A minibinder against a TIGR02293-family antitoxin: what the interface asks for

What is the target, and how does the starting design sit on it? The target is the antitoxin component of a toxin-antitoxin system, TIGR02293 family, from Pseudomonadota; the sequence shown may be one domain of it. The binder is a minibinder of 82 residues. Every structure and every binding outcome here is computed, not measured at the bench.

Target sequence: MSEVHTGKLSSVERVQLTRVIMSILDSWGMTAKQQVDLLNLPPKTPSRALRRYREDTPFPQTNEVDERLEHIVGIVDALRTTYPHNPAMGALWMKQRNKQFQDRSPLRVMVDEGLDGMMRIRAHLDCAYDWFNDSRTGASGK

Starting design: SDRRVFLLGLIIMLEMQVNPPRNEEEAYEMFERSFADFIRLRRRHGLFPEREYDEFFDELRREFRRFLEPYGRRRRRRRRRR

The predicted pose of the binder on its target:
């Protein structure tokens, strides 16, 4: 079990994670509404709350939000393992339309479909990683 | 114990996804800034004992160095001072 268990984080640790999650969503070019929807925050979450999340305020500690955070972390980790030498390619892949998703970007899929969409993107990345890098996982001498 | 190394490593990895470094030098600068920022926040709340700082930094730097291997081969030896 190598997944992050956000429910076991201290308040300060949660702030640290909250700040970097906001940075990731910003780097994906998400609007405030898209960020609220993806995080499963209350629909009327004001912009000032989003600004505070970038500073020193933790996300609400609810099962709904925590589940989204764990999937976002999992997706970023999958991008890292899929594009280990070119993180910019991973970010580009998230934003580009893809015929495998009916001409939607992976980001659009996640916003439209919520948890189901996030699970589809994770599954896609895990499959692509295993296919592409399987022969390169040998650990011969440093 | 391992949770702190794991969390810090995760945060630094996530930050590199946000601002991908162009070369090894930028990657190390980014690592140092990210490490300092996260430790400062933890120290403010009493969550990082001073005596563990060097061990933590060294452990995380080793993990980060392994992550950086694709960005750079051996750094070119530079002649200094002429």

In the starting model, helix 1 of the binder does most of the work. Its Leu7, Leu10, Ile11, Leu14 and Val18 lie along the target's helical surface, meeting Glu13, Gln16, Val20, Ser23, Ile24, Val73 and Val76. The binder's Arg3 hydrogen-bonds to the backbone of target Lys8. Helix 2 adds Phe38, Leu41 and His45 near target Val12 and Gln16, with Arg42 in a salt bridge to target Glu13. At the far edge, the binder's Pro20, Phe67 and Tyr71 cover target Arg80 and Pro87. Each step below tries one or more replacements on the current lead, which at first is this design.

1. What is the expected binding outcome of F67I relative to the current lead? It is likely impaired, so the lead stays as it is. Phe67 sits on helix 3 of the binder and rests against target Arg80. The model gives Ile67 no reliable placement, so its new contacts can't be read. One plausible reason is the loss of the aromatic ring, which can sit well beside a positively charged arginine.

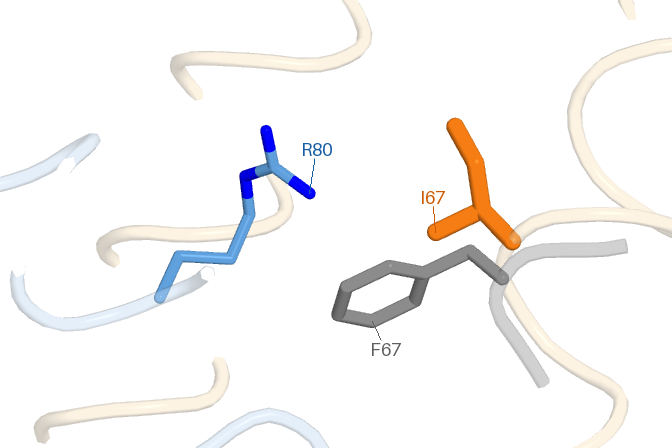
Close-up of F67I laid onto the earlier design's pose, with the old side chain gray, the new one orange and target Arg80 blue. Each close-up shows one of several predicted models, with close polar atoms joined by dashes; the text counts only contacts that most of the models share.

2. Is binding to the target preserved in the F67N variant? No, it is predicted to be reduced, and Phe67 stays in the lead. This replacement puts a small polar side chain where the ring met target Arg80. Its placement is again too uncertain to interpret. Asparagine, like isoleucine, lacks an aromatic ring, which probably matters here.

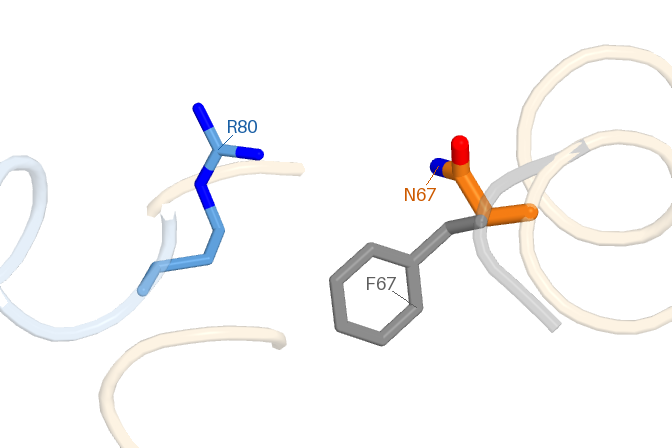
Close-up of F67N laid onto the earlier design's pose, with target Arg80.

3. Does the I11F/E15R/L41A/F67W variant retain, exceed or fall short of the predicted binding of the current lead? It falls short, and none of the four replacements is kept. In the lead, the binder's Ile11 packs on target Gln16 and Val20, Glu15 on Val20, Leu41 on Val12 and Gln16, and Phe67 on Arg80. None of the new side chains is placed with confidence. Shortening Leu41 to alanine may give up greasy surface, but four changes arrive together and the blame can't be divided.

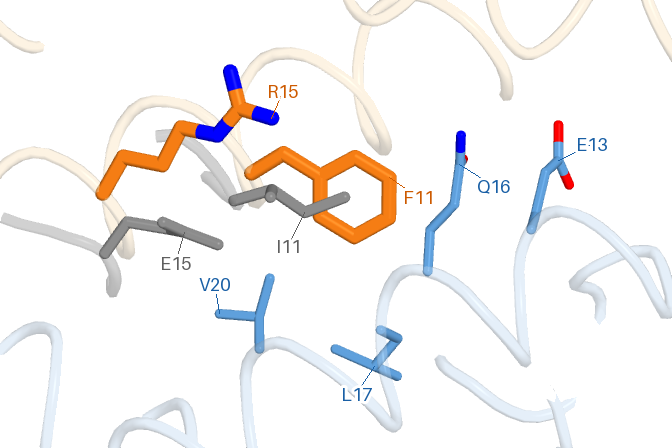
Close-up of I11F/E15R, with target Glu13, Gln16, Leu17 and Val20.

4. Is it correct to say that R3K outperforms the current lead in binding the target? Incorrect; it is predicted to be on par, and the lead keeps Arg3. This residue, on helix 1 of the binder, hydrogen-bonds to the backbone of target Lys8. Lys3 keeps the positive charge but loses that bond, and now sits near the like charge of Lys8. The contacts look poorer, yet the outcome hardly moves, so this bond seems to count for little at this stage.

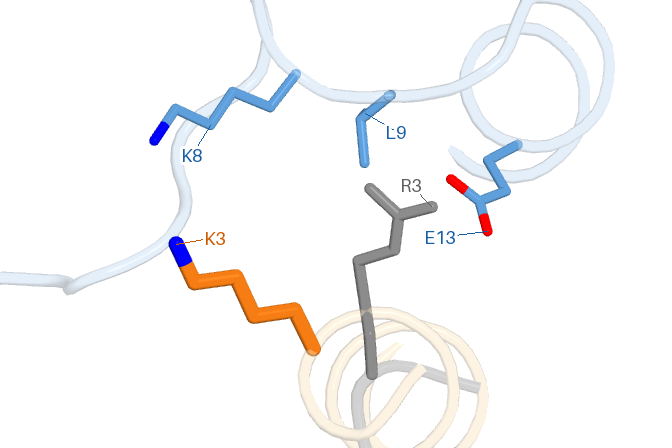
Close-up of R3K, with target Lys8, Leu9 and Glu13.

5. What is the expected binding outcome of V18Y/P20Y relative to the current lead? It is likely impaired, and the lead is unchanged. Val18, near the end of the binder's helix 1, packs on target Ser23 and Ile24; Pro20, in the loop that follows, packs on target Pro87. Neither tyrosine has a dependable position in the model. Two much bulkier side chains may be hard to fit here, though the pair doesn't show which one does the harm.

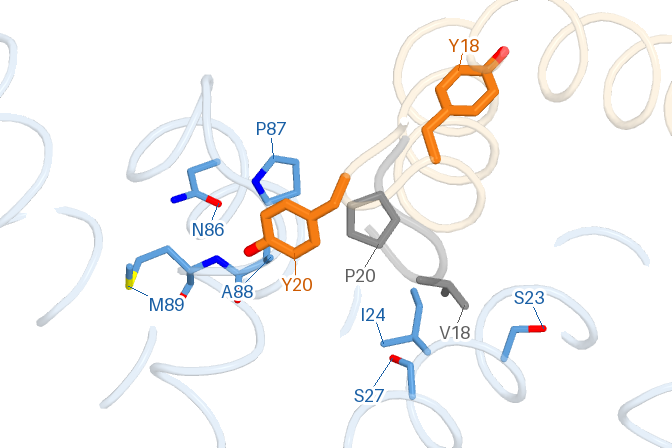
Close-up of V18Y/P20Y laid onto the earlier design's pose, with target Ser23, Ile24, Ser27, Asn86, Pro87, Ala88 and Met89.

6. Is binding to the target preserved in the M13I/P70R variant? No, it is predicted to be reduced, and both replacements are dropped. Met13 on helix 1 of the binder packs on target Arg80, while Pro70 on helix 3 makes only slight contact with target His85. The new side chains can't be placed reliably. Arg70 may bring unwelcome positive charge towards a region that already holds target Arg80, but the two changes are not separated.

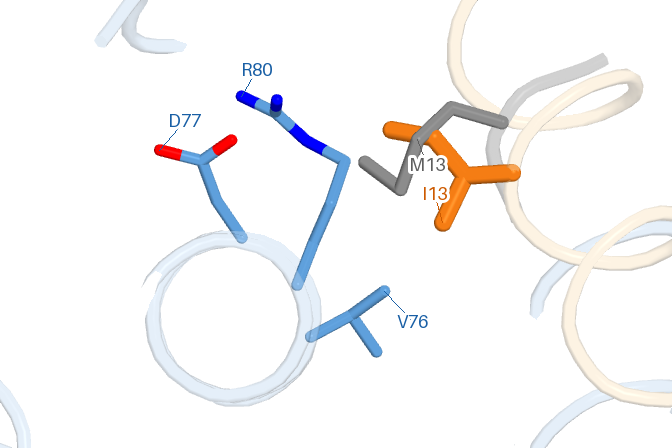
Close-up of M13I, with target Val76, Asp77 and Arg80.

7. Does the L7V variant retain, exceed or fall short of the predicted binding of the current lead? It exceeds it, and Val7 is carried forward. Leu7, on helix 1 of the binder, packs on target Glu13; the smaller Val7 packs on both Leu9 and Glu13. Nearby, the binder's Leu10 gains target Val4, while Ile11 loses Val20 and Leu41 loses Val12. The trimmer side chain probably lets the helix settle better against this patch.

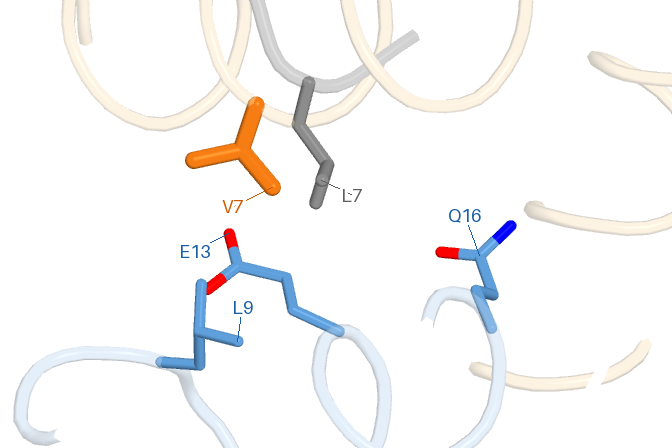
Close-up of L7V, with target Leu9, Glu13 and Gln16.

8. Is it correct to say that P20E/L41Y outperforms the current lead in binding the target? Incorrect; it is predicted to underperform by a wide margin, and the lead stands. Pro20 packs on target Pro87, and Leu41, on helix 2 of the binder, packs on target Gln16. Neither new side chain has a trustworthy position. Placing a charged glutamate against a nonpolar proline is a likely cost, but the tyrosine may share in the loss.

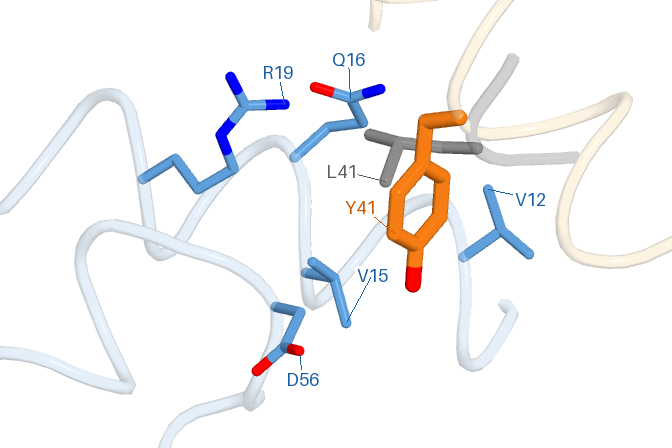
Close-up of L41Y, with target Val12, Val15, Gln16, Arg19 and Asp56.

9. What is the expected binding outcome of L47E relative to the current lead? It is likely improved, and Glu47 joins the lead. Leu47 lies in a loop after helix 2 of the binder and only grazes target Ser11 and Val12. Glu47 holds no lasting contact of its own, while the binder's Leu41 regains Val12. A charged side chain is probably more at ease than leucine at a spot so little buried by the target.

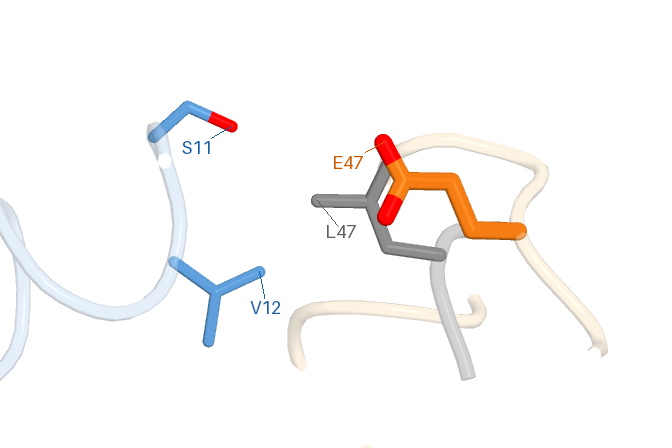
Close-up of L47E, with target Ser11 and Val12.

10. Is binding to the target preserved in the F6R/V18A variant? Yes, and it is predicted to improve, so both replacements are kept. Phe6, on helix 1 of the binder, packs on target Met1 and Ser2; Arg6 has no stable partner yet. Ala18 still packs on target Ser23 and Ile24, as Val18 did. The whole pose shifts, and the binder's Arg40 moves away from the like charge of target Arg19, which may help. The gain belongs to the pair.

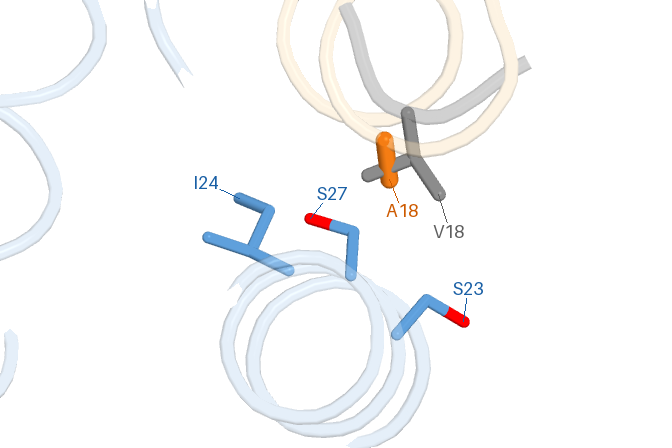
Close-up of V18A, with target Ser23, Ile24 and Ser27.

11. Does the S34M/R42Q variant retain, exceed or fall short of the predicted binding of the current lead? It exceeds it, and both replacements are carried forward. On helix 2 of the binder, Arg42 gives up a salt bridge with target Glu13 and a hydrogen bond to Ser10; Gln42 keeps only the packing on Val12. Met34, like Ser34, just touches target Gln16. The pose shifts again, with the binder's Glu15 gaining a hydrogen bond to Ser23 and Phe38 packing on Val12. Those gains may outweigh the lost charge pair, but the contacts don't settle it.

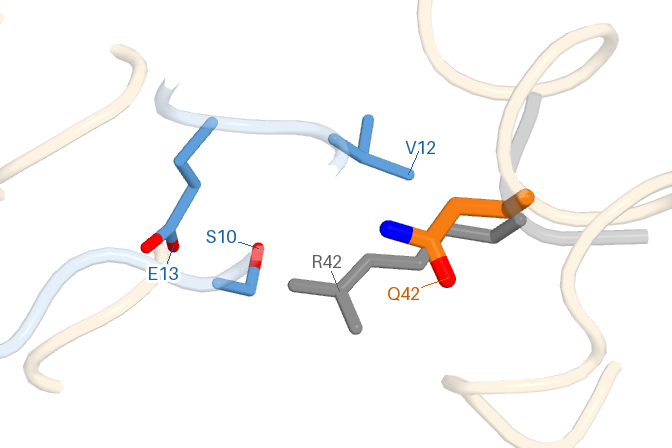
Close-up of R42Q, with target Ser10, Val12 and Glu13.

12. Is it correct to say that R74N outperforms the current lead in binding the target? Incorrect; performance is predicted to be on par, and Arg74 stays. This helix 3 residue of the binder has no lasting contact with the target before or after the replacement, which fits the flat result. The one recorded loss is elsewhere, where the binder's Glu15 no longer packs on target Val20.

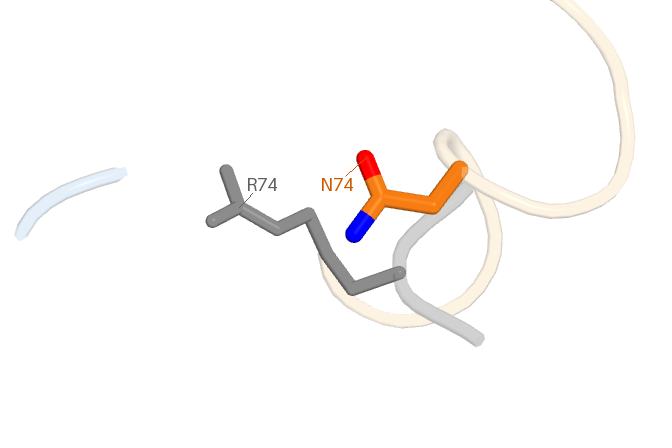
Close-up of R74N, with the old binder laid onto the new pose and no target residue close enough to draw.

13. What is the expected binding outcome of L41G relative to the current lead? It is likely impaired, and Leu41 stays. Here the replacement stands alone: Leu41 packs on target Val12, and Gly41 touches nothing steadily. The binder's Phe38 also loses Val12, Ile11 loses Leu17, and Glu15 loses its hydrogen bond to Ser23, while Met13 gains Asp77. Removing the greasy side chain most likely leaves a gap in the helix 2 contact.

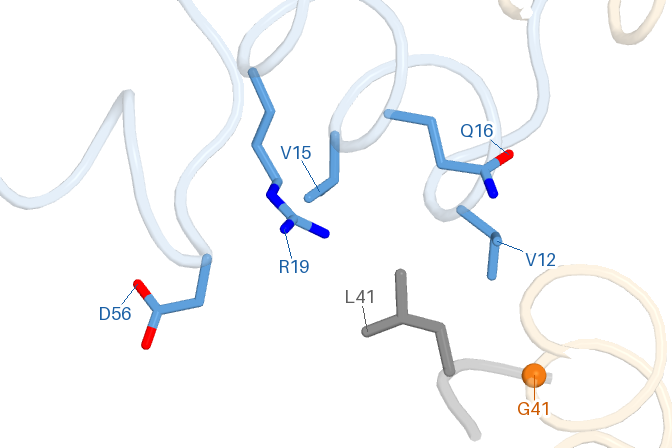
Close-up of L41G, with target Val12, Val15, Gln16, Arg19 and Asp56.

14. Is binding to the target preserved in the V7H/Q17L/A18I/R44H variant? No, it is predicted to be greatly reduced, and all four replacements are discarded. His7 actually gains contacts, packing on target Lys8 and hydrogen-bonding to Glu13. Leu17 keeps Arg80 but loses Val76, Ile18 holds the same neighbors as Ala18, and His44 loses a faint touch on Asp56. The binder's Arg3 loses both its bond to the backbone of Lys8 and its salt bridge with Glu13, a probable cost. No single replacement can be blamed.

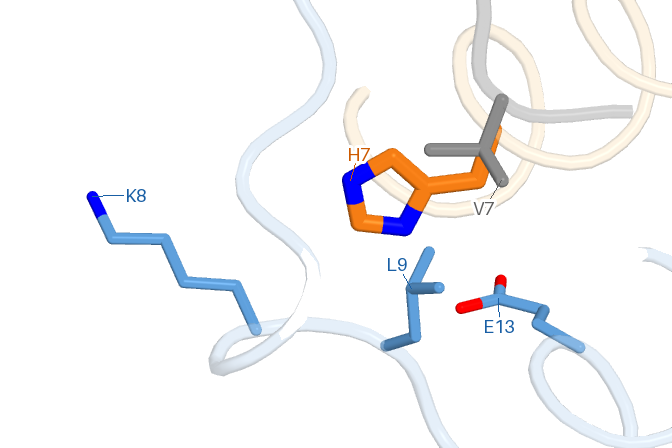
Close-up of V7H, with target Lys8, Leu9 and Glu13.

15. Does the V7A/D37N variant retain, exceed or fall short of the predicted binding of the current lead? It falls short, and the lead keeps Val7 and Asp37. Ala7 still packs on target Glu13 but loses Leu9. On helix 2 of the binder, Asp37 forms a salt bridge with target Arg19, and the uncharged Asn37 can't, which is a likely part of the loss. The hydrogen bond to target Ser23 passes from the binder's Glu15 to its Asn19.

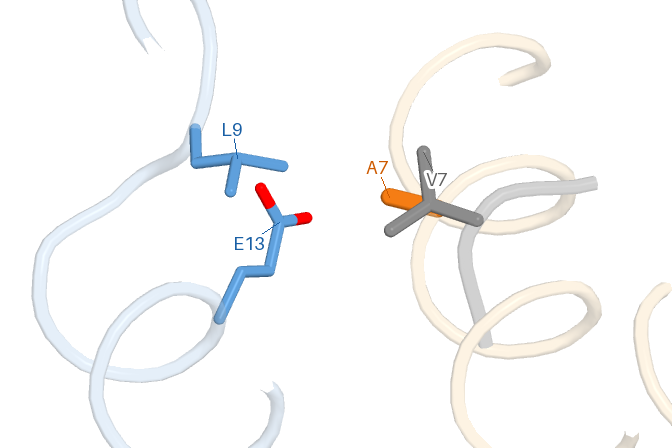
Close-up of V7A, with target Leu9 and Glu13.

16. Is it correct to say that L10H/P20I/H45L/R77E outperforms the current lead in binding the target? Correct; it is predicted to do better, and all four replacements are adopted. His10 packs on target Ser2, Glu3 and Val4, and hydrogen-bonds to the backbone of Glu3 and Val4 and to Asp77. Ile20 packs on Pro87 and Ala88, and Leu45 on Ser11 and Val12, while Glu77 touches nothing steadily. The binder's Arg6 now pairs with target Glu3, and Arg40 with Asp56, although Leu14 loses Val20 and Ile24. The new polar and charged contacts probably help, but the credit is shared.

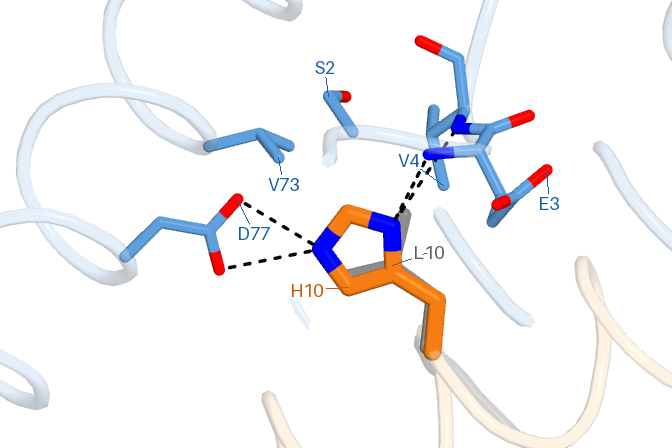
Close-up of L10H, with target Ser2, Glu3, Val4, Val73 and Asp77.

Which design is the overall best? It is the one that leaves step 16, predicted to bind far better than the starting design, with a confidently modelled interface.

Final design: SDRRVRVLGHIIMLEMQANIPRNEEEAYEMFERMFADFIRLQRRLGEFPEREYDEFFDELRREFRRFLEPYGRRRRERRRRR

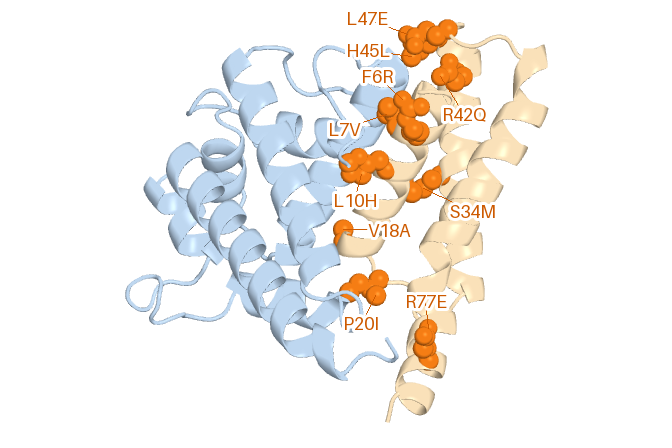
The whole final complex, with the target pale blue, the binder pale orange and the side chains that differ from the start shown as orange spheres.

What does this target want from a binder? The predictions favor a first helix with modest nonpolar side chains facing the target's helices. Valine at position 7 is the clearest case: it beats leucine on its own, while alanine and histidine appear only in weaker groups. Alanine at 18 belongs to a gain, and tyrosine and isoleucine there to losses, so a small residue looks safer without being proven. Ile11 and Leu14 supply nonpolar contact in the final model.

On helix 2, the predictions favor leucine at 41, near target Val12, Val15 and Asp56. Glycine alone weakens binding, and alanine and tyrosine sit in losing groups. Leu45 and Phe38 add nonpolar cover over Val12. On helix 3, phenylalanine at 67 is preferred to isoleucine or asparagine; tryptophan was tried only in company. In the loop, isoleucine at 20 suits target Pro87 and Ala88 as part of a winning group, whereas glutamate and tyrosine there accompany losses.

Charge is best matched to its partner. In the final model the binder's Arg3 meets target Glu13, Arg6 meets Glu3, Arg40 and Arg44 meet Asp56, and Asp37 meets Arg19. His10 adds hydrogen bonds near the target's first residues. Yet R3K changes little and the lead improves without Arg42, so no single polar bond should be assumed essential. At the little-buried position 47, glutamate is favored over leucine.

What is best avoided, then? The predictions speak against emptying position 41 and against losing the ring at 67. More tentatively, they warn against bulk at 18, charge at 20 and neutralizing Asp37. They also warn against judging a replacement by its own new contacts alone, since His7 gains several in a variant that does far worse.